How a two-helix binder meets a helical membrane-protein-like face: one design, change by change

The surface at stake is a broad, mostly greasy face built from the target's helices, bordered by a loop at the start of its chain and a cluster of positive charge. The target is a DUF1440 domain-containing protein from Chloroflexota, and the binder is a minibinder of 89 residues. Structures and outcomes alike are computed, not measured, and real binding may differ.

Target sequence: MGFHHSQRPDRWRGFVIGLVGGLAGTVVMGGYWKLETALHGSDPRALTTGEGPHPIDDISLIGTHHEAEESSTAAIGRIAYTQIAGKPPKTEETKTLLSYLVHYGYGAFQGGLYGAATGGRGARDITDGLAYGSALWLFGDELLVSLLGLAAGPGSAPPTQHAHRWAAHVVYGLTTSSVTTLLRRMG

The greasy part of the face includes the target's Phe109, Leu113, Ala117, Tyr132, Ala135, Phe139, Leu144 and Leu148. Arg11, Arg121 and Arg124 supply the positive charge, and residues 1 to 9 form the loop.

Starting binder sequence: GIKEKMKKFFIKIQKGLMEYWLKNSIKVIEKTDEYEKTLKEYKKTKDPEEKEELEEELNDLDDDIRFLEFIMFVTLQLMLANFIIINMI

Here is the predicted structure of the unmutated complex.
């Protein structure tokens, strides 16, 4: 049985299984951050003092839409909640829940886009996981959230933080691609 | 005013991104059709040397398709962010 080449799969099916892959990728990425926090004694993502070469770095095209020490997913959650409810979330518990919902929703959606784009056809997806994870890191985490005012500019973070964030997105990408491939083989 | 000029600029960028995405999607469709055709020939062929040549062609087509799909993924990220910018200005 030749397994090297197969029929290109349906893009809609790719999107659905990619959603599951992206959820798995988000869970494993969370595990990566928990591991890093345990190893370093603190969360490596923290921008506590703007320790980068440009501590106050603002490249937003649409103004500031994040609060001090607020993650991009927390900012999105707060903004969406405020627009729907007509008032900002009041408790830290609500803000945290909103941030998790945005985080997992975004990860699932990006997995869906990955699955639709590739069709889940790869037998070996290390290259896809690296490429797509790195693209989400570079264009999403490093550039677009800052251009949208959801985070301080990339110059506000030291190189080690950039490396940790890139590694986390590689973990996400490899997990998403592996799970997507597994699910396609099972169907 | 200045905000209207900025909005027009980003709308122009959005049109360019959409056109680029669509252009590459057509290339993906064309290369996928070629892949399917070559795969059909590969499955019929019994000559080991011809089968090896067709396998190399399938791999090249697959590489081309994967690259185009990746470019479309990146382009879509830019389109989504740019759409938000247009609506926030």
């Amino acid at each position: 049985m030749g397994f090297h080449h197969s029929q290109r799969p349906d893009r809609w099916r790719g999107f659905v299984i990619g959603l599951v892959g992206g959820l798995a990728g988000t869970v494993v990425m969370g595990g990566y951050w928990k591991l890093e926090t345990a190893l370093h004694g603190s969360d490596p993502r923290a921008l506590t003092t703007g320790e980068g070469p440009h501590p106050i770095d603002d490249i937003s095209l649409i103004g500031t839409h994040h609060e001090a020490e607020e993650s991009s997913t927390a900012a999105i959650g707060r903004i969406a909640y405020t627009q729907i409810a007509g008032k900002p979330p009041k408790t830290e518990e609500t803000k945290t829940l909103l941030s998790y919902l945005v985080h997992y929703g975004y990860g699932a959606f990006q997995g869906g886009l990955y699955g639709a784009a590739t069709g889940g056809r790869g037998a070996r997806d290390i290259t896809d996981g690296l490429a797509y994870g790195s693209a989400l890191w570079l264009f999403g985490d490093e550039l677009l959230v800052s251009l949208l005012g959801l985070a301080a500019g990339p110059g506000s973070a030291p190189p080690t933080q950039h490396a940790h964030r890139w590694a986390a997105h590689v973990v996400y990408g490899l997990t998403t691609s592996s799970v997507t491939t597994l699910l396609r083989r099972m169907g | 005013g200045i905000k209207e000029k900025m909005k027009k600029f980003f709308i122009k960028i959005q049109k360019g991104l959409m056109e680029y995405w669509l252009k590459n999607s057509i290339k993906v469709i064309e290369k996928t059709d070629e892949y399917e055709k070559t795969l059909k020939e590969y499955k019929k062929t019994k000559d080991p040397e011809e089968k090896e040549e067709l396998e190399e062609e399938l791999n090249d087509l697959d590489d081309d398709i994967r690259f185009l799909e990746f470019i479309m993924f990146v382009t879509l990220q830019l389109m989504l962010a740019n759409f938000i910018i247009i609506n926030m200005i």

Two binder helices do the work. In the second, Phe70, Phe73, Val74, Leu78, Ala81 and Ile84 lie along the greasy face, while Asp62, Arg66 and Glu69 sit among the charges. The first helix runs beside the target's loop, where Glu36 and Leu39 make contact. Each variant below is compared with the parent, the best design at that point.

The first change was Gln77 to Met, in the middle of the second helix. Gln77 hydrogen-bonded to the target's Gln110. In the Gln77 to Met variant, the predicted bond with the target was far weaker than in the parent, which stayed in place. The model settled on no reliable placement, so there are no new contacts to read. Methionine cannot replace that side-chain hydrogen bond, which probably contributed.

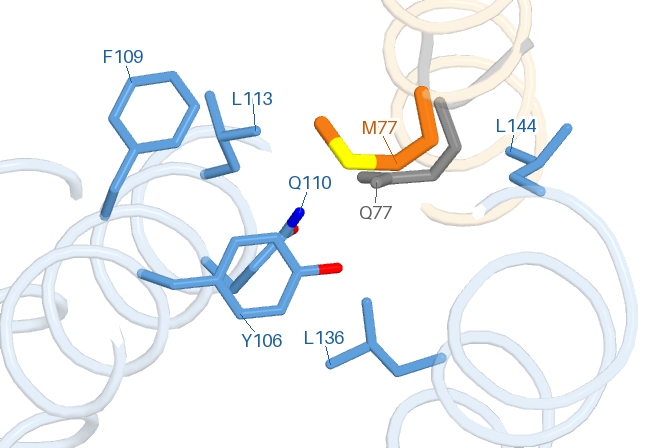
Gln77 to Met, with the old side chain in gray, the new one in orange and target residues including Gln110, Leu113 and Leu136 in blue; the variant is laid onto the earlier design's pose. Dashes in these pictures mark polar contacts in a single prediction; the text goes by what most predictions agree on, which may be fewer bonds.

Next came Glu36 to Trp, Leu39 to Gln and Glu69 to Thr together. Glu36 hydrogen-bonded to the backbone of the target's Arg8, Leu39 lay against His5, and Glu69 formed salt bridges with Arg11 and Arg121 while touching Ala117. Predicted engagement of the target by this variant waned sharply, and the parent was kept. Again no dependable placement emerged. Threonine carries no charge to offer the arginines, a likely handicap, but the three changes cannot be separated.

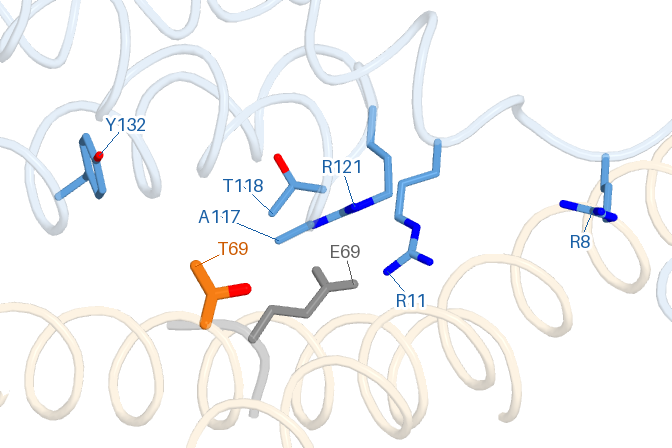
Glu69 to Thr, shown with the target's Arg11, Ala117, Arg121 and neighboring residues.

The following variant combined Glu55 to Ile, Leu58 to Tyr and Leu80 to Ala, all in the second helix. Glu55 and Leu58 had no steady contact with the target, and Leu80 only grazed Phe109. Benchmarked against the parent, the variant ranked far lower for predicted binding, so it was dropped. The placement was unreliable, and the modest contacts of the old residues do not explain so large a fall.

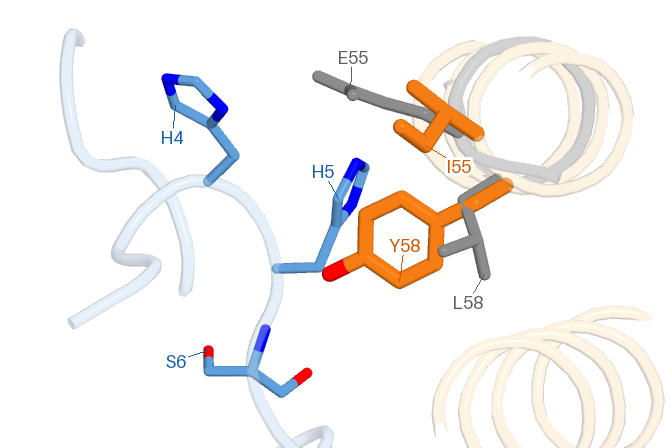
Leu58 to Tyr and Glu55 to Ile, near the target's His4, His5 and Ser6; the variant is laid onto the earlier design's pose.

Glu69 to Arg then tested that position alone, reversing the charge of the residue that bridged to the target's Arg11 and Arg121. In the Glu69 to Arg variant, the bond with the target was predicted to be far weaker than in the parent, which remained. No trustworthy placement was found. The likely reason is simple: a positive side chain would be repelled by the arginines that had held the glutamate.

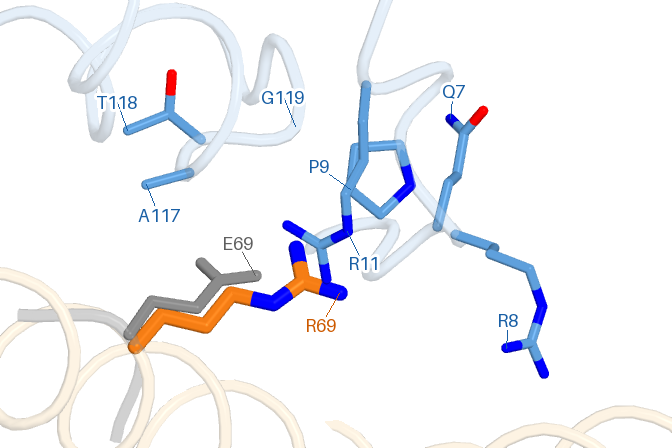
Glu69 to Arg, with the target's Arg11, Ala117, Thr118 and nearby loop residues.

Another triple followed: Glu36 to Trp, Arg66 to Lys and Ile85 to Trp. Glu36 held the backbone of Arg8. Arg66 had a salt bridge with Asp128 but also sat near the like-charged Arg121, and Ile85 touched Ile62 and Leu148. Engagement of the target by this variant was predicted to wane sharply, leaving the parent unchanged. Yet contacts were plentiful: Trp36 touched Ser6, Lys66 bridged to Asp125 and hydrogen-bonded to Thr127, and Trp85 met Leu61 and Ile62. Those contacts do not explain the size of the drop.

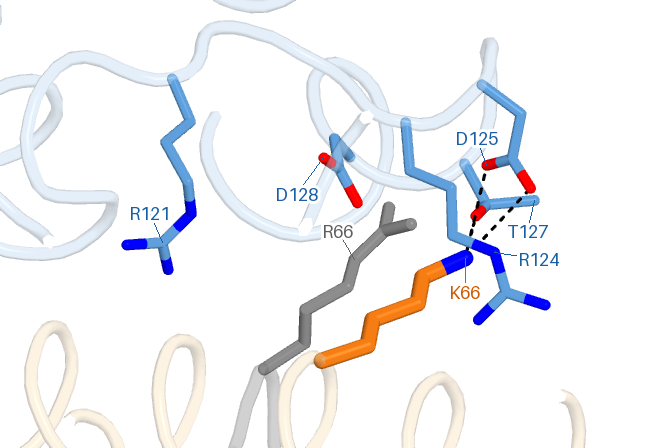
Arg66 to Lys, with the target's Arg124, Asp125, Thr127 and Asp128 among the residues drawn.

Glu55 to Lys came next, at a position with no steady contact. Benchmarked against the parent, the Glu55 to Lys variant ranked about equally for predicted binding, and the parent was retained. Lys55 now touched the target's Met1. One added contact at the edge, with no charge partner, probably counts for little.

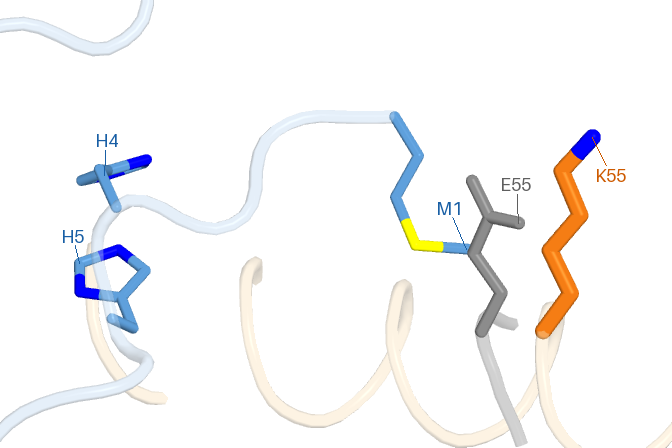
Glu55 to Lys, beside the target's Met1, His4 and His5.

The next variant joined Ser25 to Asp, Glu36 to Asp and Met72 to Ala. Ser25 and Met72 had no steady contact with the target, while Glu36 hydrogen-bonded to the backbone of Arg8. In this variant, the predicted bond with the target was stronger than in the parent, so it became the new parent. Asp25 formed a salt bridge with Arg11, and Asp36 hydrogen-bonded to Ser6 and to the backbone of Gln7. Ala72 still touched nothing steadily. Contacts from Leu76 to Leu113 and from Ile85 to Ile62 were lost. The new opposite-charge pair at Arg11 plausibly helped, but credit cannot be divided among the three.

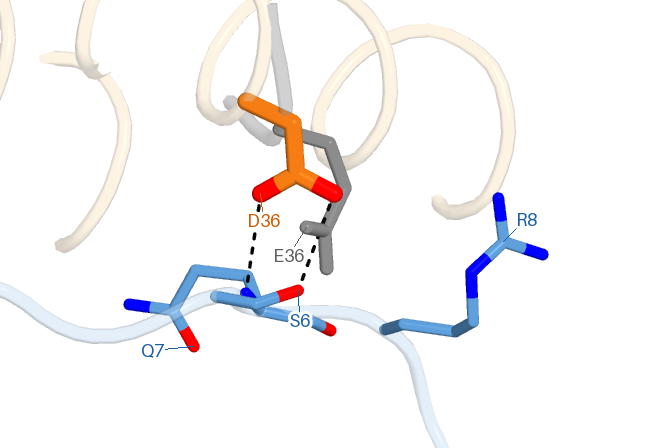
Glu36 to Asp, with the target's Ser6, Gln7 and Arg8.

Tyr42 to Phe removed a hydroxyl from a first-helix residue that only brushed the target's His4. Predicted engagement of the target by the Tyr42 to Phe variant persisted about unchanged, and the parent carried on. Phe42 rested more firmly on His4. The hydroxyl seems to have mattered little here.

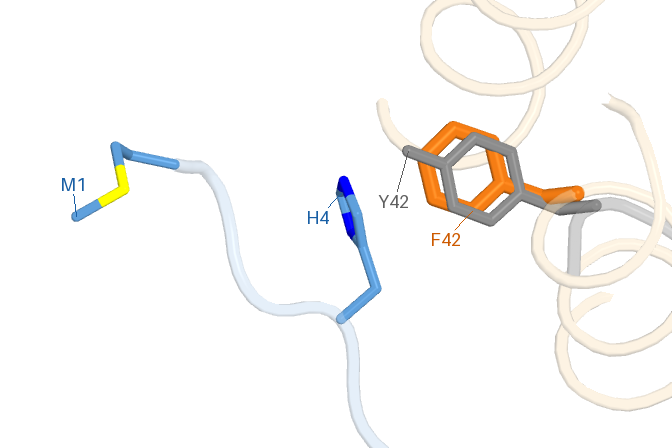
Tyr42 to Phe, near the target's Met1 and His4.

Leu39 to Arg replaced a greasy residue lying against His4 and His5 with a long, charged one. Benchmarked against the parent, the Leu39 to Arg variant was expected to bind about equally well, so the parent stayed. Arg39 touched Phe3 and His5, Tyr42 gained Phe3, and Asp62 gained Arg124. Arginine's long side chain probably kept enough contact with the loop to make up for leucine.

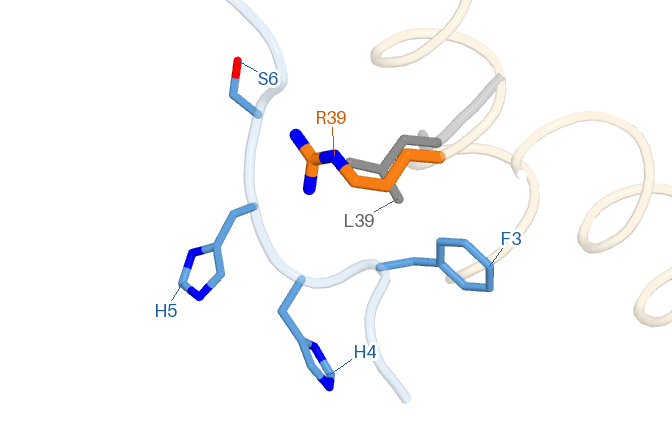
Leu39 to Arg, facing the target's Phe3, His4, His5 and Ser6.

Ile65 to Val trimmed a second-helix side chain that touched the target's Gln7. In the Ile65 to Val variant, the bond with the target was predicted to be about as strong as in the parent, which was kept. Val65 made only glancing contact with Gln7 and Arg121. The lost contact was small, which may be why little changed.

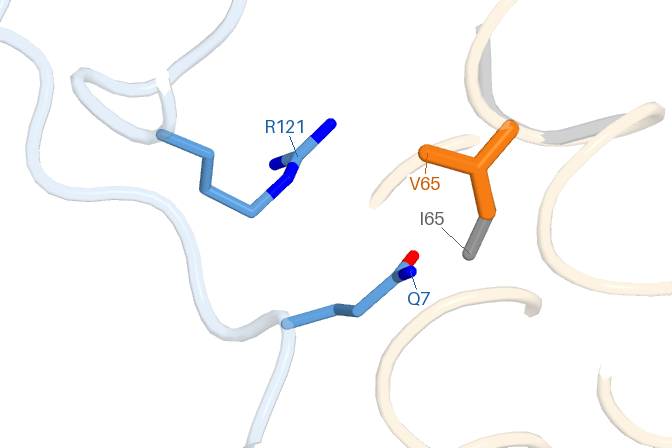
Ile65 to Val, with the target's Gln7 and Arg121.

Glu69 to Asp returned to the charged position, shortening the side chain but keeping its charge. In the parent, Glu69 bridged to Arg121 and touched Ala117 and Thr118. Predicted engagement of the target by the Glu69 to Asp variant intensified, and it became the new parent. Asp69 kept all those contacts. Elsewhere, Phe73 gained Ala135 and Leu80 gained Phe109, while Asp62 lost a hydrogen bond to Gln7. The shorter acid may let the neighboring greasy residues sit better. Because this was a single change, the gain belongs to it.

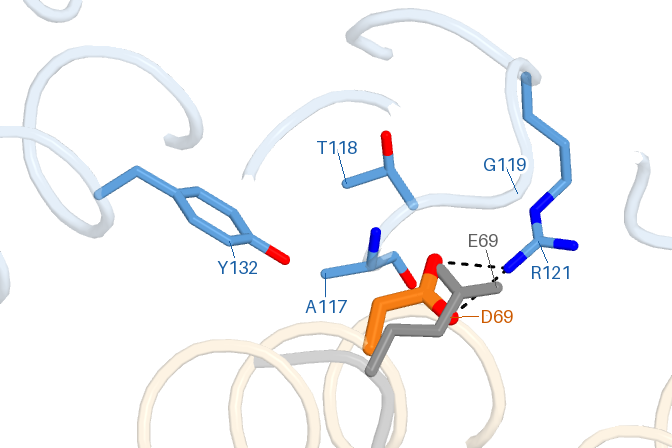
Glu69 to Asp, with the target's Ala117, Thr118, Arg121 and Tyr132 among the residues drawn.

Asp62 to Thr took away an acid that bridged to the target's Arg124. Benchmarked against the parent, the Asp62 to Thr variant ranked about equally for predicted binding, and the parent held its place. Thr62 scarcely reached Arg124, but Arg66 gained a salt bridge with Asp128, which may have compensated.

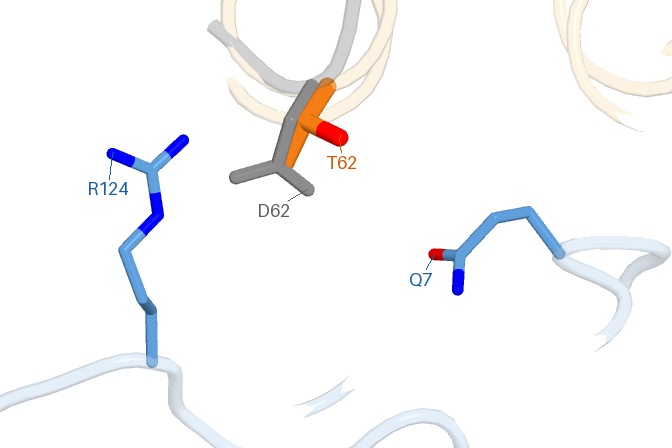
Asp62 to Thr, with the target's Gln7 and Arg124.

Leu39 to Asp, Asp69 to Phe and Phe73 to Thr were then made together. Leu39 touched His4 and His5, Asp69 bridged to Arg121, and Phe73 lay against Leu113, Tyr114, Ala117, Tyr132 and Ala135. In this variant, the predicted bond with the target was weaker than in the parent, which stayed. The binder shifted on the surface. Asp39 made no steady contact, Phe69 met Pro9, Asp10, Arg11, Ala117 and Gly119, and Thr73 kept only Leu113 and Ala117. Losing both the acid and the large aromatic ring probably hurt, though their shares are unknown.

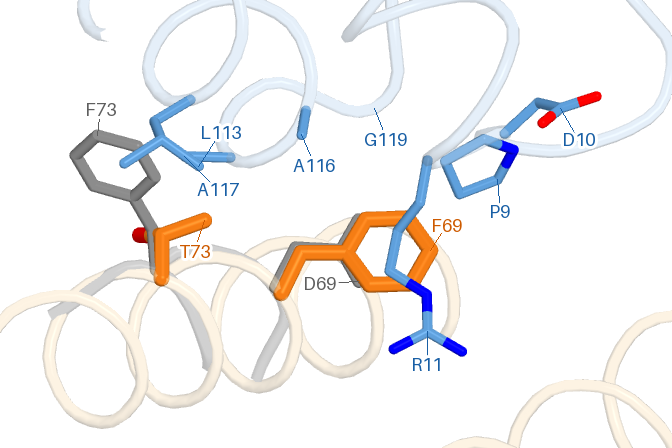
Asp69 to Phe and Phe73 to Thr, near the target's Pro9, Arg11, Leu113 and Ala117, with the old binder laid onto the new pose.

Trp21 to Phe, Leu58 to Met and Phe73 to Ile came next. Trp21 merely skimmed Arg11, Leu58 had no steady contact, and Phe73 held its broad greasy patch. Engagement of the target by this variant was predicted to wane, so the parent was kept. Met58 reached His4, but Ile73 touched only Tyr114 and Tyr132, and Phe70 lost its contacts with Tyr132. Isoleucine is smaller than phenylalanine and has no ring, which likely left the patch less well covered.

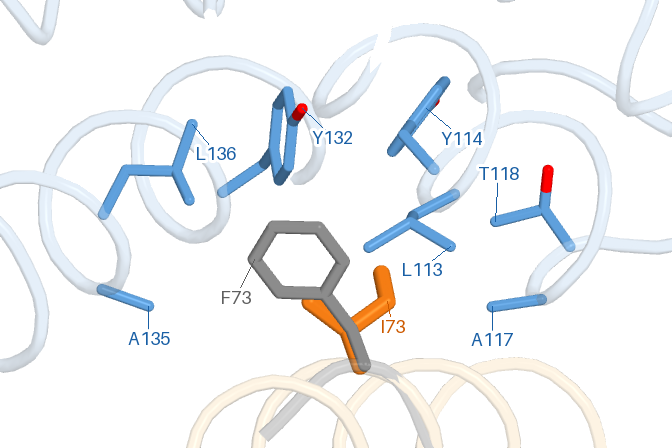
Phe73 to Ile, with the target's Leu113, Tyr114, Ala117, Tyr132 and Ala135 among the residues drawn.

Phe10 to Val, Leu58 to Asn and Ile85 to Val formed another triple. In the parent, only Ile85 had a steady contact, with Leu148. Benchmarked against the parent, the variant ranked about equally for predicted binding, and nothing was carried forward. Val85 just reached Leu148, and Tyr35 gained a hydrogen bond to the backbone of Phe3. With so little contact at stake, a small effect is unsurprising.

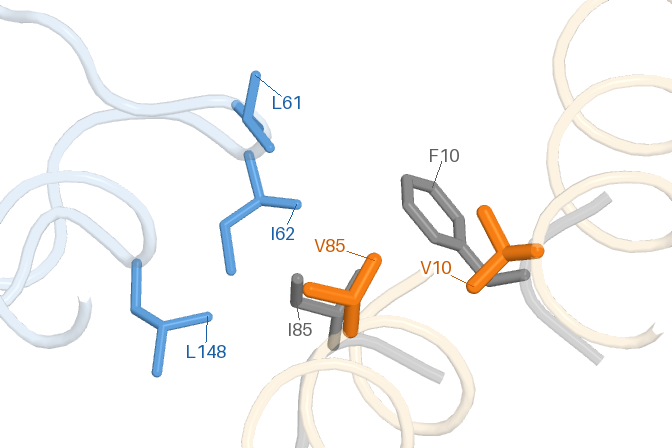
Ile85 to Val and Phe10 to Val, with the target's Leu61, Ile62 and Leu148.

Asp25 to Thr, Arg66 to His and Leu76 to Asp followed. Asp25 bridged to Arg11, Arg66 hydrogen-bonded to the backbone of Gly122 and lay against Arg124, and Leu76 touched Leu113. In this variant, the bond with the target was predicted to be far weaker than in the parent, which remained. Thr25 lost Arg11, His66 kept only Arg124, and Asp76 hardly met Leu113. A charged residue suits greasy Leu113 poorly, a probable part of the loss, but the changes were not tested apart.

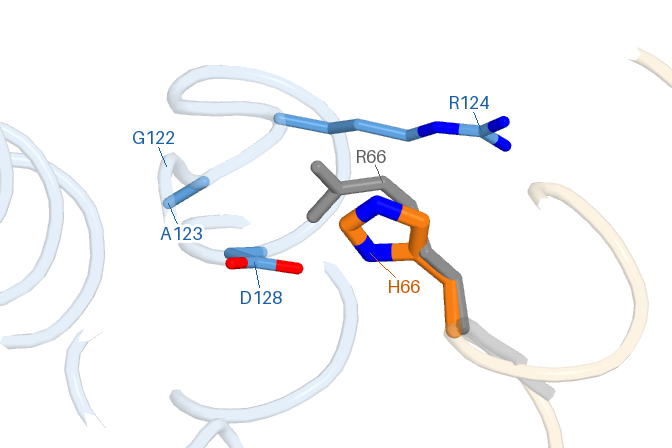
Arg66 to His, with the target's Gly122, Ala123, Arg124 and Asp128.

Finally, Lys43 to Leu, Arg66 to Thr and Ile89 to Trp were combined. Lys43 and Ile89 lightly touched His4 and Ile62, while Arg66 held Gly122 and Arg124. Predicted engagement of the target by this variant persisted about unchanged, and the parent stood. Leu43 met Phe3, Trp89 settled on Ile62, and Thr66 kept Arg124 but lost the hydrogen bond. The new greasy contacts may have offset that loss.

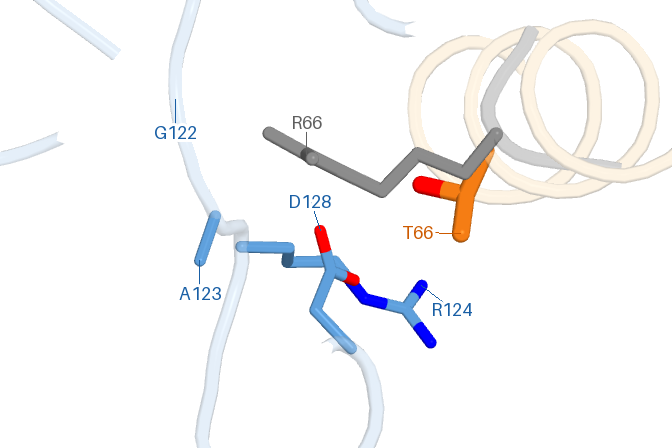
Arg66 to Thr, with the target's Gly122, Ala123, Arg124 and Asp128.

The overall best was therefore the Glu69 to Asp variant, which also carries Ser25 to Asp, Glu36 to Asp and Met72 to Ala. It is predicted to bind better than the starting design.

Final binder sequence: GIKEKMKKFFIKIQKGLMEYWLKNDIKVIEKTDEYDKTLKEYKKTKDPEEKEELEEELNDLDDDIRFLDFIAFVTLQLMLANFIIINMI

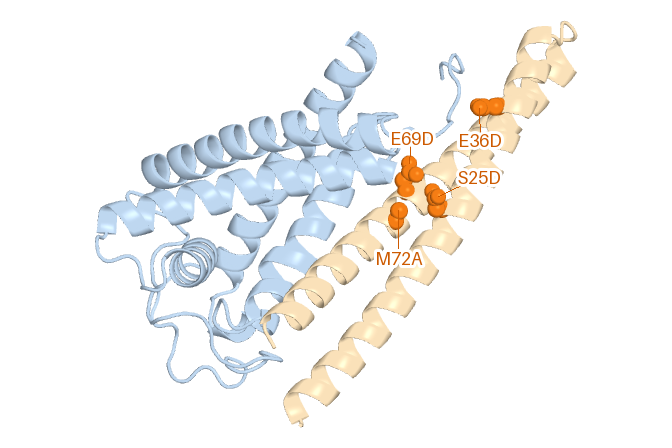
The whole final complex, with the target in pale blue, the binder in pale orange and the side chains that differ from the start as orange spheres.

What does this target want from a binder? The predictions favor a short acid at position 69, facing the target's Arg121: aspartate beat glutamate, arginine failed badly, and threonine and phenylalanine appeared only in losing combinations. They also favor glutamine at 77, opposite Gln110, since methionine alone was costly. Phenylalanine at 73 looks worth keeping on the greasy patch around Leu113 and Tyr132, though its replacements were never tested alone. Aspartates at 25 and 36, near Arg11 and the Ser6 to Gln7 stretch, came with a gain, but as part of a trio. Tryptophan at 36 and an acid at 76 appeared only in combinations that lost heavily, so both are best avoided, with that doubt attached. Positions 42, 55, 62 and 65 tolerated the single changes tried, and 39 accepted arginine. Position 66 is less clear, since threonine was tolerated in one combination while lysine and histidine sat in failing ones. Overall, the predictions favor acids facing the arginines and greasy bulk over the helical face.